Student: The target is the grapevine disease resistance protein RGA2, or possibly one domain of it: MQVVSSAKRALIGIGHLESLHILRIYECENLEFLLQGTQSLTALRSLAIGGCRSLETLAPSMKQLPSLEHLMNFDCEKLNSLDGNREDHVLGLGNLRVLMLRKLPKLEALPMCNLTSLDRLVIRECPQLTERCKKTTGEDWHKISHVSEICIDGVKTPEN

The starting design is this minibinder: MSIEEVLELLKRYFEEAAGGTFTAVPNGENEIILKSSKGKLRELIREWDEEFDKLLKEEEEKEQ

Backbone model:
């Protein structure tokens, strides 16, 4: 019997979870990684993660969510990056349309890519990110200058 | 694969990854909620869950 054979079938099953479109993860206190190894949720379109106090990054998990369109992340006190500051970890963000981030005190920057499909960005209580996303002058502004709706701490950013 | 089979796989995976401190609950035909097994969710989490519901409704309406 082959351990590789059994693990391969399980991983294929996980990678073909076409019935799971929406996942909510709340107060999973010991969760340090969303997904590890080769597990993928290839049909997942909407993900909410909240109150996961041990979660420091979503990398490399974002590339394991290739169909993701909506991400809400809130109240994860240790979360400091979405992509681990690595270009190869952002490949799963190409379809992201809505990003909502709230109460993430250690989140330092948006991912390293231009979030080309992003249509709506909501940021509340993320002080470092607020500074980086200031129109024109913020270091991350160029990543989101195309976004139709940007709301930071309840204030819509003017178009242009 | 059915949502029940997905539920069992995810439960097994997250129990291995996080030490078995949460519960997986199906929430319709295509949705699962993973939450702490320790008791009530904090009020802040419930508030944000409602905002997520609103987002999903808005996006569903755009697709129609």
């Amino acid at each position: 019997m082959q351990v590789v054979s059994s693990a391969k079938r399980a991983l294929i099953g996980i990678g073909h979870l076409e019935s799971l479109h929406i996942l909510r993860i709340y107060e999973c206190e010991n969760l340090e990684f969303l997904l590890q190894g080769t597990q993928s949720l290839t049909a997942l379109r909407s993900l909410a993660i909240g109150g996961c106090r041990s979660l420091e990054t979503l990398a490399p998990s974002m590339k394991q969510l290739p169909s993701l369109e909506h991400l809400m992340n809130f109240d994860c006190e240790k979360l400091n990056s979405l992509d681990g500051n690595r270009e190869d970890h952002v490949l799963g963000l190409g379809n992201l349309r809505v990003l909502m981030l709230r109460k993430l005190p250690k989140l330092e920057a948006l991912p390293m890519c231009n979030l080309t499909s992003l249509d709506r960005l909501v940021i509340r209580e993320c002080p470092q990110l607020t500074e980086r996303c200031k129109k024109t002058t913020g270091e991350d502004w160029h990543k989101i200058s195309h976004v139709s709706e940007i709301c930071i701490d309840g204030v819509k950013t003017p178009e242009n | 694969m059915s949502i029940e089979e997905v539920l069992e796989l995810l439960k097994r995976y997250f129990e291995e990854a996080a030490g078995g401190t949460f519960t997986a609950v199906p929430n319709g035909e295509n949705e699962i909620i993973l939450k702490s097994s320790k008791g009530k969710l904090r009020e802040l989490i419930r508030e944000w869950d409602e905002e997520f519901d609103k987002l999903l409704k808005e996006e569903e309406e755009k697709e129609q």

How does it sit?

Tutor: All structures and binding outcomes here are predictions, with no experimental measurements behind them. The binder's second strand pairs with the target's backbone from Ile22 to Tyr26. Its first helix rests against target Leu17, Leu31, Leu34 and Leu35, and its second lies across the target's sheet.

Student: The first design changes isoleucine 3 to alanine, leucine 34 to phenylalanine and glutamate 58 to alanine. Ile3 has no steady contact, Leu34 packs on target Ile25, and Glu58 pairs with target Arg120. Is binding worse or better?

Tutor: Neither; it is predicted to be about unchanged, so the starting design remains the current lead. Phe34 keeps the strand's hydrogen bonds and also reaches target Leu23, while the Arg120 salt bridge disappears. Small gains and losses may cancel.

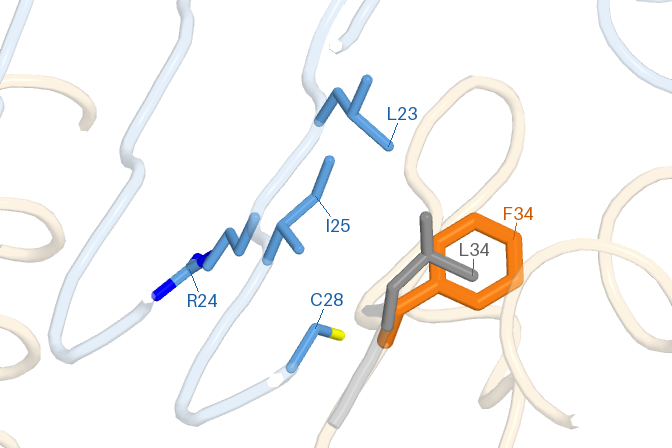
Leucine 34 to phenylalanine, with the old side chain gray, the new one orange, and target Leu23, Arg24, Ile25 and Cys28 blue. Throughout, dashed lines are the polar contacts of just the one model drawn; the text goes by what most predictions agree on, which may be fewer bonds.

Student: Next come isoleucine 32 to threonine, serine 36 to threonine and phenylalanine 52 to isoleucine. Ile32 touches target Leu20 and Leu23, Ser36 bonds to target Tyr26's backbone, and Phe52 covers target Ile22, Arg24, Ser46, Leu47, Ala48 and Met72. Is binding gained or reduced?

Tutor: Reduced, in the prediction. Thr32 loses both leucines, Thr36 trades its backbone bond for contact with target Glu27, and Ile52 retains only Met72. Lost hydrophobic packing is the likely cost.

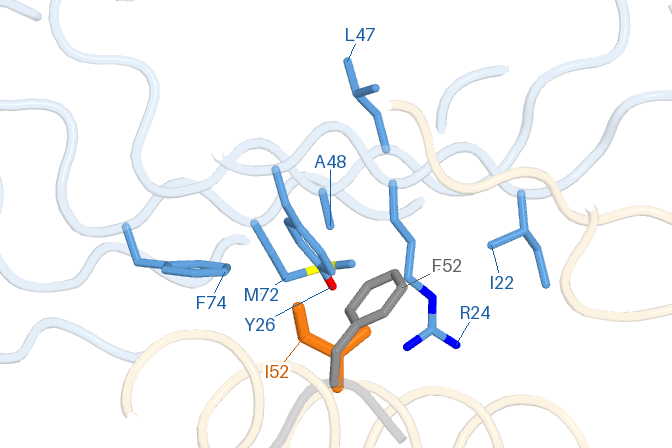
Phenylalanine 52 to isoleucine, near target Ile22, Arg24, Ala48 and Met72.

Student: Identify the impact of lysine 38 to glutamate, at a loop position with no steady target contact.

Tutor: Predicted binding strength is essentially unaffected, and the current lead stays. Glu38 makes no steady contact either, which probably explains why reversing the charge matters little.

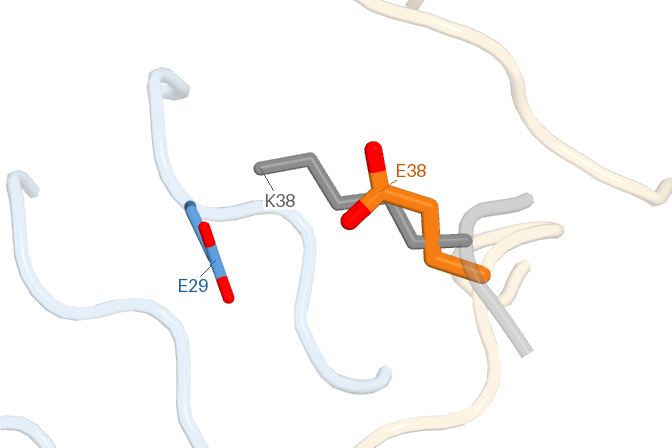
Lysine 38 to glutamate, with target Glu29.

Student: Take alanine 18 to serine, phenylalanine 22 to methionine and isoleucine 33 to methionine. The old residues touch, respectively, target Leu31, Cys28, and Arg24 with Tyr26. Does this represent an improvement?

Tutor: Yes, a predicted improvement, and it becomes the current lead. Both methionines keep their predecessors' partners, while Ser18 adds packing and a backbone hydrogen bond with target Asn30. That bond may help, but the credit belongs to the three replacements together.

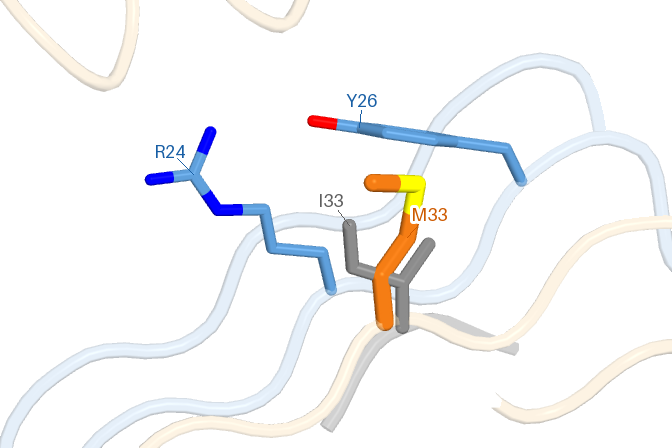
Isoleucine 33 to methionine, beside target Arg24 and Tyr26.

Student: Tyr13 packs on target Leu11 and Leu35 and bonds to Gln36's backbone. Does tyrosine 13 to glutamate leave affinity intact?

Tutor: Yes, predicted affinity is about intact, and the current lead stays. Glu13 instead touches target Leu11 and Ile12 and bonds to the backbone of Ile12 and Gly13. The first helix gains contacts with target His16, perhaps offsetting losses such as Phe14's contact with target Leu31.

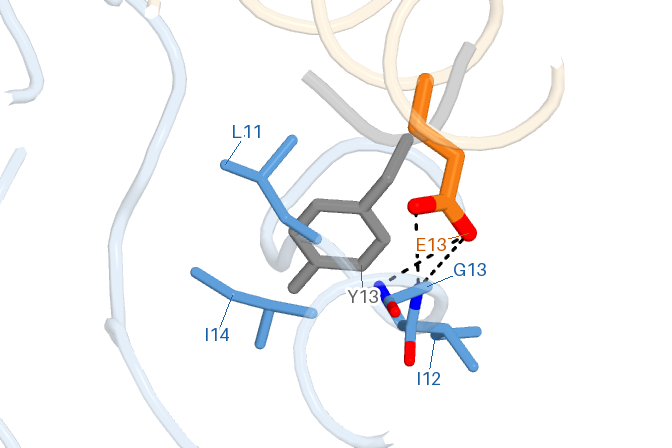
Tyrosine 13 to glutamate, with the old binder laid onto the new pose beside target Leu11, Ile12, Gly13 and Ile14.

Student: Binder Leu34 now packs on target Leu23 and Ile25. Would leucine 34 to valine outcompete the current lead?

Tutor: No, it is predicted to lose. Val34 keeps the backbone bonds but neither packing contact. It is probably too short to reach a patch that both leucine and phenylalanine can.

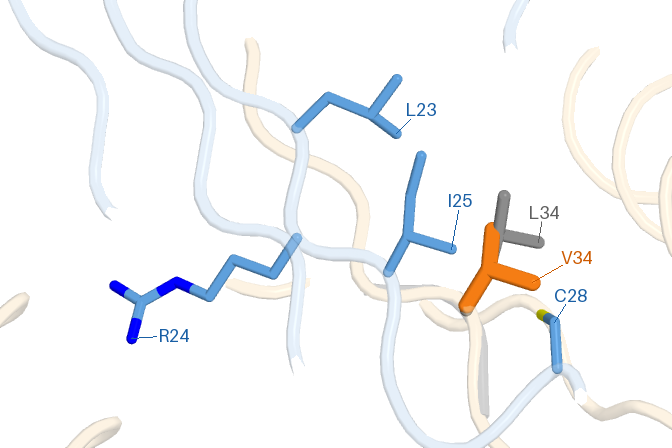
Leucine 34 to valine, near target Leu23, Arg24 and Ile25.

Student: Consider asparagine 27 to glutamate, glycine 39 to tyrosine and tryptophan 48 to methionine. Asn27 grazes target Arg24 and Gly39 grazes target Glu27, while Trp48 covers target Tyr26, Gly50, Gly51, Phe74 and Asp75, hydrogen bonding to the last. Is binding worse or better?

Tutor: Worse, by prediction. The new residues at 27 and 39 make no steady contact, and Met48 lies on target Met72, Phe74 and Arg102. Losing the broad indole ring and its hydrogen bond is a plausible cause, though not an isolated one.

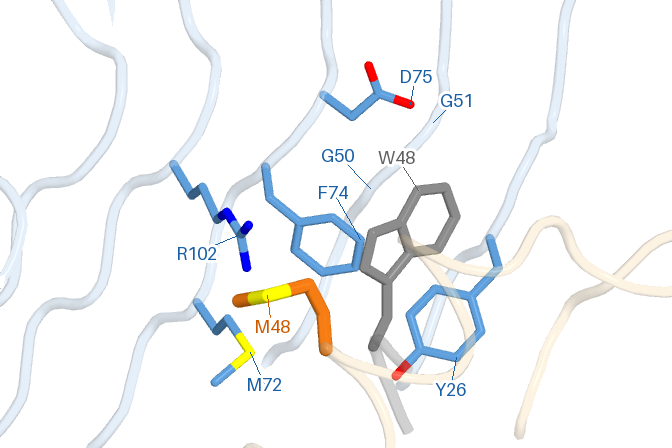
Tryptophan 48 to methionine, among target Tyr26, Met72, Phe74, Asp75 and Arg102.

Student: Now phenylalanine 14 to tyrosine, asparagine 30 to isoleucine and glutamate 31 to histidine. Phe14 packs on target Ile25, Leu31 and Leu34, Asn30 bonds to target Ser19, His21 and Ile22, and Glu31 pairs with target Arg24. Is binding gained or reduced?

Tutor: Greatly reduced, the prediction says. Tyr14 leaves its hydrophobic patch, Ile30 keeps only the backbone bond to His21, and His31 exchanges the salt bridge for a hydrogen bond. The tyrosine hydroxyl may suit that oily site poorly, but all three could contribute.

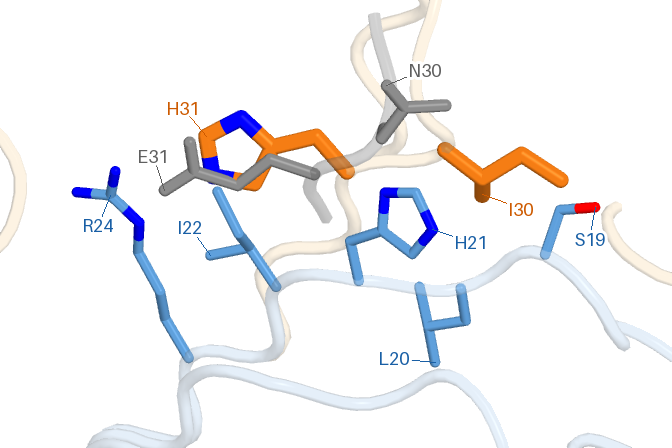
Asparagine 30 to isoleucine and glutamate 31 to histidine, along target Ser19, Leu20, His21, Ile22 and Arg24.

Student: Identify the impact of valine 6 to alanine, asparagine 30 to arginine and aspartate 53 to tryptophan. Val6 touches target Leu17, Asn30 holds target Ser19, His21 and Ile22, and Asp53 pairs with target Arg24.

Tutor: Predicted binding strength decreases. Ala6 touches target His16 instead, Arg30 loses the Ser19 bond, and Trp53 packs on target Ile22 and Arg24. The salt bridges from both Asp53 and Glu31 to Arg24 vanish, which the new packing apparently cannot repay.

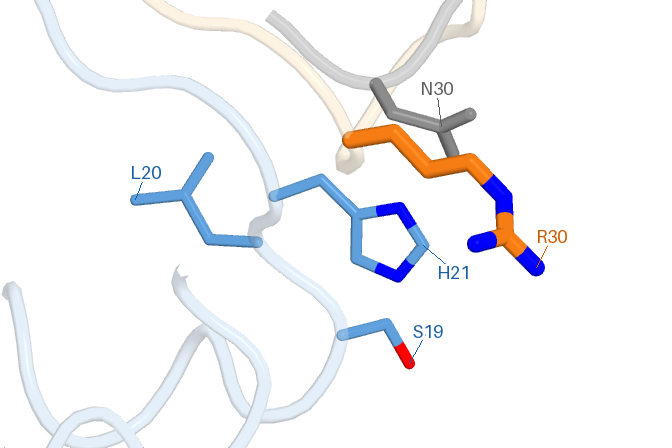
Asparagine 30 to arginine, beside target Ser19, Leu20 and His21.

Student: Does phenylalanine 14 to leucine, at the patch formed by target Ile25, Leu31 and Leu34, represent an improvement?

Tutor: No, a predicted regression. Leu14 merely brushes target Leu11, and binder Ser18 loses its bond to target Asn30. Since tyrosine also fails to hold this patch, it seems to need both aromatic bulk and a nonpolar tip.

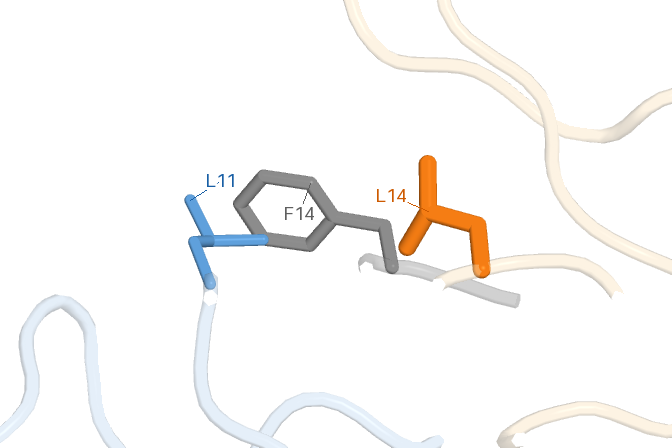
Phenylalanine 14 to leucine, with the old binder laid onto the new pose near target Leu11.

Student: Leu55 packs on target His70, Val98 and Met100. Does leucine 55 to valine leave affinity intact?

Tutor: No, predicted affinity drops. Val55 exchanges His70 for target Arg120, and binder Phe52 loses target Ile22 and Arg24. The shorter, branched side chain may reseat the helix less favorably.

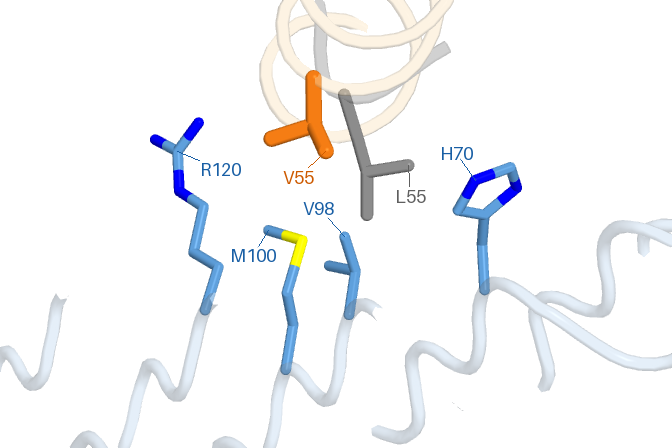
Leucine 55 to valine, near target His70, Val98, Met100 and Arg120.

Student: Would leucine 34 to aspartate, where the binder packs on target Leu23 and Ile25, outcompete the current lead?

Tutor: No, it is predicted to lose badly, with no reliable bound arrangement. Burying a charge against hydrophobic residues probably disrupts the strand pairing.

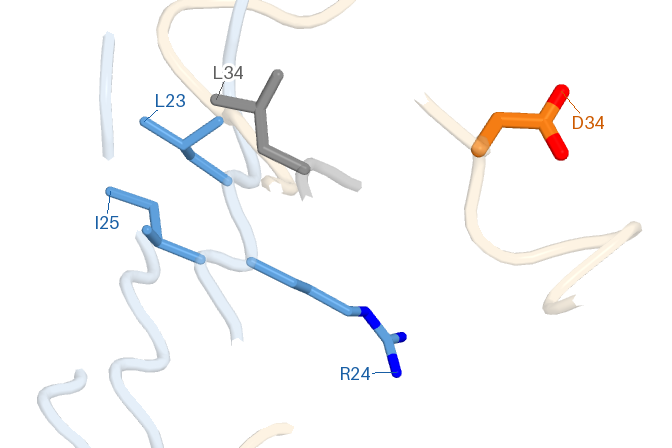
Leucine 34 to aspartate, with the variant laid onto the earlier design's pose beside target Leu23, Arg24 and Ile25.

Student: Next are isoleucine 32 to aspartate, leucine 56 to isoleucine and lysine 62 to aspartate. Ile32 touches target Leu20 and Leu23, Leu56 touches target Ile22, and Lys62 pairs with target Asp119 near Arg97. Is binding worse or better?

Tutor: Far worse in the prediction, and the binder cannot be placed with confidence. A charge facing the two leucines is the likeliest culprit, though the other replacements may share the cost.

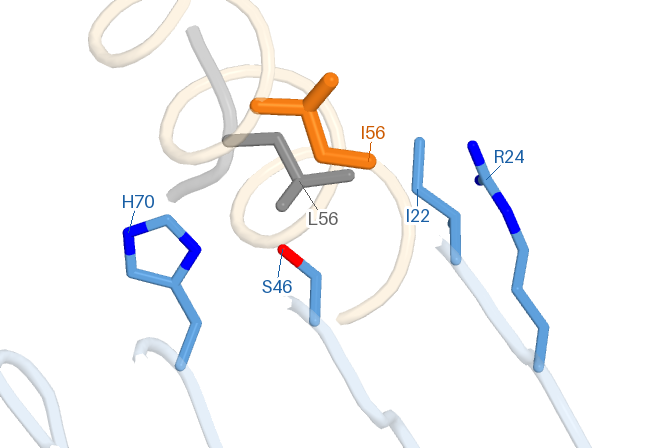
Leucine 56 to isoleucine, near target Ile22, Arg24, Ser46 and His70.

Student: Take alanine 17 to aspartate, phenylalanine 52 to tryptophan and glutamate 58 to aspartate. Ala17 grazes target Asn30 and Leu31, Phe52 spans the sheet from target Ile22 to Met72, and Glu58 pairs with target Arg120. Is binding gained or reduced?

Tutor: Predicted binding is reduced. Asp17 touches target Ala7, Asp58 loses the salt bridge, and Trp52 moves off Ile22 and Arg24 toward target His70, Leu71 and Met100. The larger ring may fit poorly, but the first helix loses contacts too.

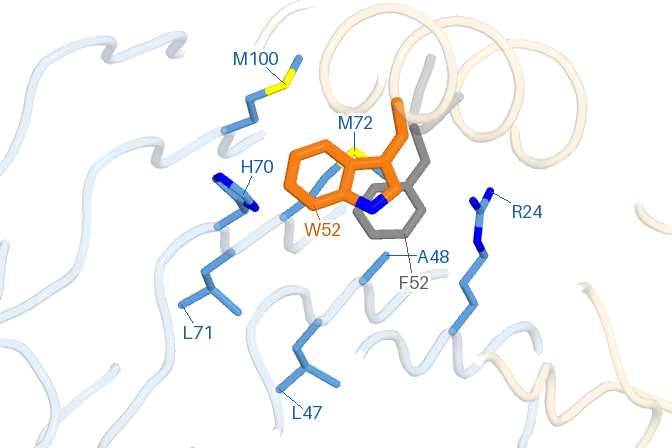
Phenylalanine 52 to tryptophan, among target Arg24, Ala48, His70, Met72 and Met100.

Student: Identify the impact of glycine 20 to glutamine, at a loop position without steady target contact.

Tutor: Predicted binding strength increases, making this the current lead. Gln20 packs on target Cys28 and hydrogen bonds to the backbone of target Glu27, Glu29 and Asn30. Its amide can both donate and accept hydrogen bonds, which probably suits this loop.

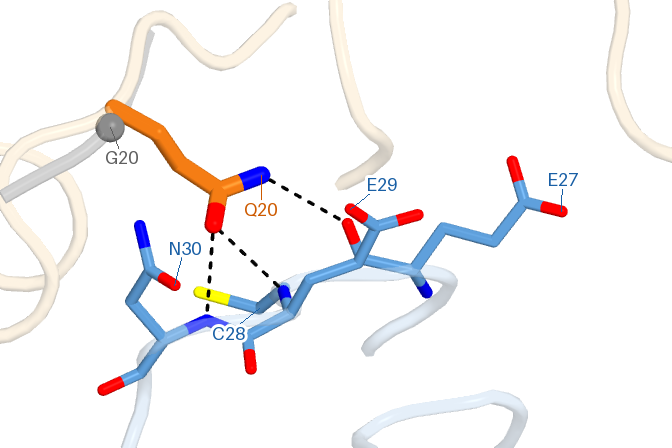
Glycine 20 to glutamine, beside target Glu27, Cys28, Glu29 and Asn30.

Student: Consider glutamate 31 to lysine, serine 36 to arginine and phenylalanine 52 to glycine. Glu31 pairs with target Arg24, Ser36 contacts target Tyr26 and Glu27, and Phe52 covers its patch around target Ala48. Does this represent an improvement?

Tutor: No, a large predicted regression. Arg36 gains a salt bridge with target Glu29, but Lys31 puts positive charge beside Arg24, and Gly52 all but vacates the patch. Repulsion and lost packing probably outweigh the gain.

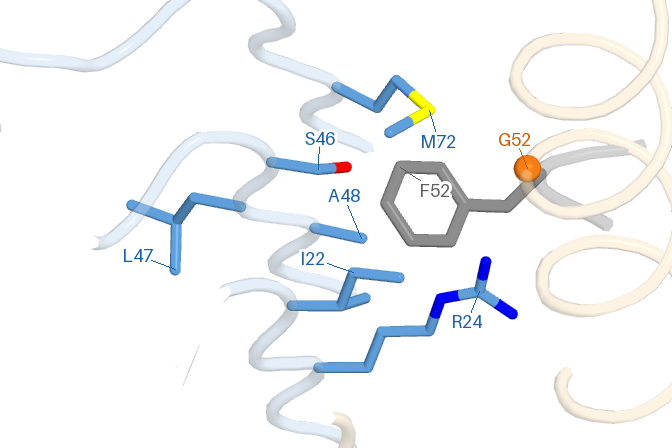
Phenylalanine 52 to glycine, over target Ile22, Arg24, Ser46, Leu47, Ala48 and Met72.

Student: Now serine 18 to leucine, isoleucine 32 to threonine and leucine 34 to tyrosine. Ser18 contacts target Asn30 and Leu31, Ile32 target Leu20 and Leu23, and Leu34 target Ile25. Is affinity intact?

Tutor: No, predicted affinity drops sharply, and no dependable pose emerges. Two hydroxyls on the strand's hydrophobic face may be responsible, as may crowding by Leu18.

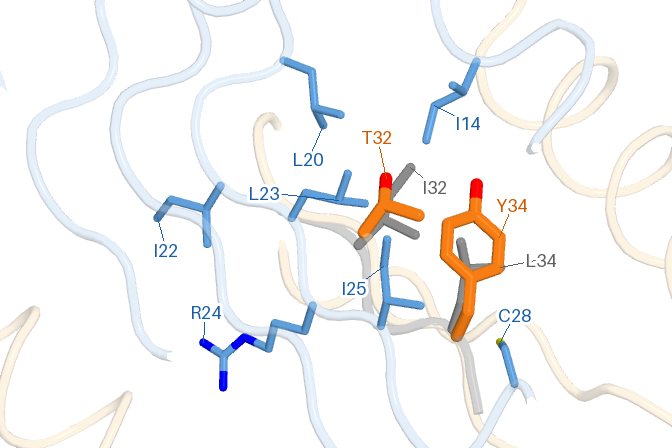
Leucine 34 to tyrosine and isoleucine 32 to threonine, near target Leu20, Leu23 and Ile25.

Student: Tyr13 now touches target Leu11, Ile14 and Leu35 and bonds to Gln36. Would tyrosine 13 to glutamate, made in this background, outcompete the current lead?

Tutor: No, it is predicted to lose by a wide margin. Glu13 again bonds to target Ile12 and Gly13, but Phe14 now loses target Leu34 as well as Leu31, and Ser18 loses Leu31. The replacement was neutral before Gln20, so perhaps that loop anchor leaves the helix less free to adjust; the contacts don't settle it.

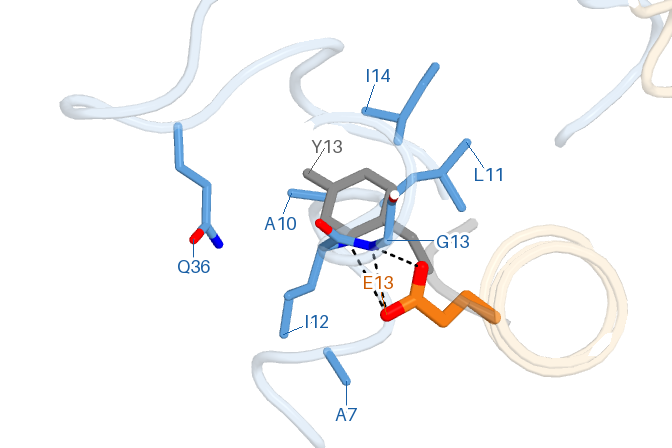
Tyrosine 13 to glutamate, near target Leu11, Ile12, Gly13, Ile14 and Gln36.

Student: Glu29 only skims target Ser19. Is binding worse or better with glutamate 29 to asparagine?

Tutor: Neither; predicted binding is about unchanged, and the current lead stays. Asn29 skims Ser19 just as lightly, so this loop position probably contributes little.

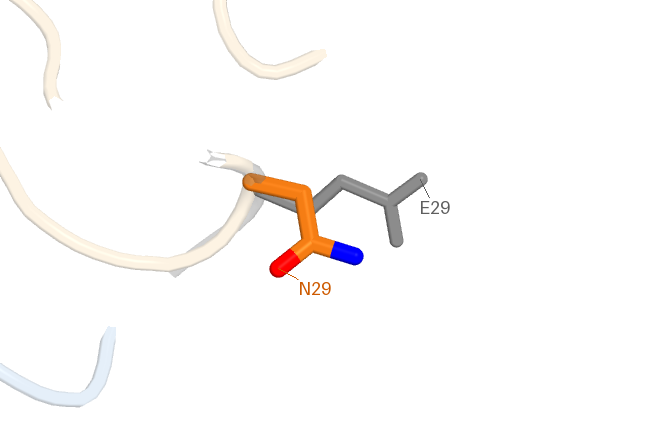
Glutamate 29 to asparagine, with no target residue close enough to be drawn.

Student: Which design comes out best overall?

Tutor: The one carrying Ser18, Gln20, Met22 and Met33, which has a confidently modelled interface and is predicted to bind far better than the start: MSIEEVLELLKRYFEEASGQTMTAVPNGENEIMLKSSKGKLRELIREWDEEFDKLLKEEEEKEQ

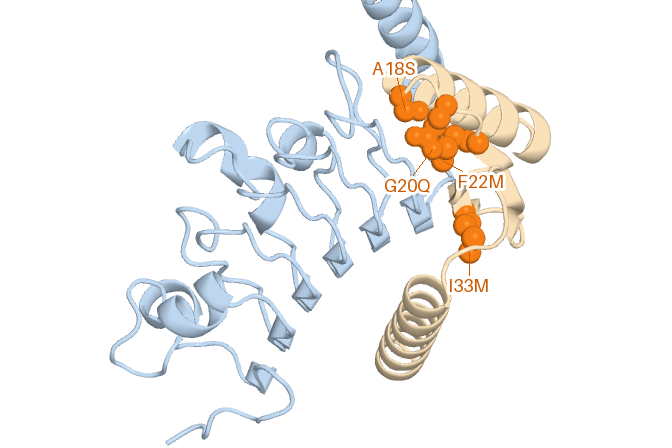
The final complex, with the target pale blue, the binder pale orange and the side chains that differ from the start as orange spheres.

Student: What does this target want from a binder?

Tutor: The predictions favor a strand paired with target Ile22 to Tyr26, with sizeable hydrophobic side chains at binder positions 32 and 34. They favor Phe14 and Tyr13 on the first helix and Leu55 on the second, and probably Trp48 and Phe52, although those changed only alongside other positions. Polar groups do best where they have partners: Gln20, and possibly Ser18, at the target's Glu27 to Asn30 loop, and acidic residues at 31 and 53 beside target Arg24. Binder positions 29 and 38 appear tolerant. The predictions argue against charges or hydroxyls on the strand's hydrophobic face, shrinking the packing residues, placing positive charge beside Arg24, and assuming that a neutral replacement stays neutral as the design changes.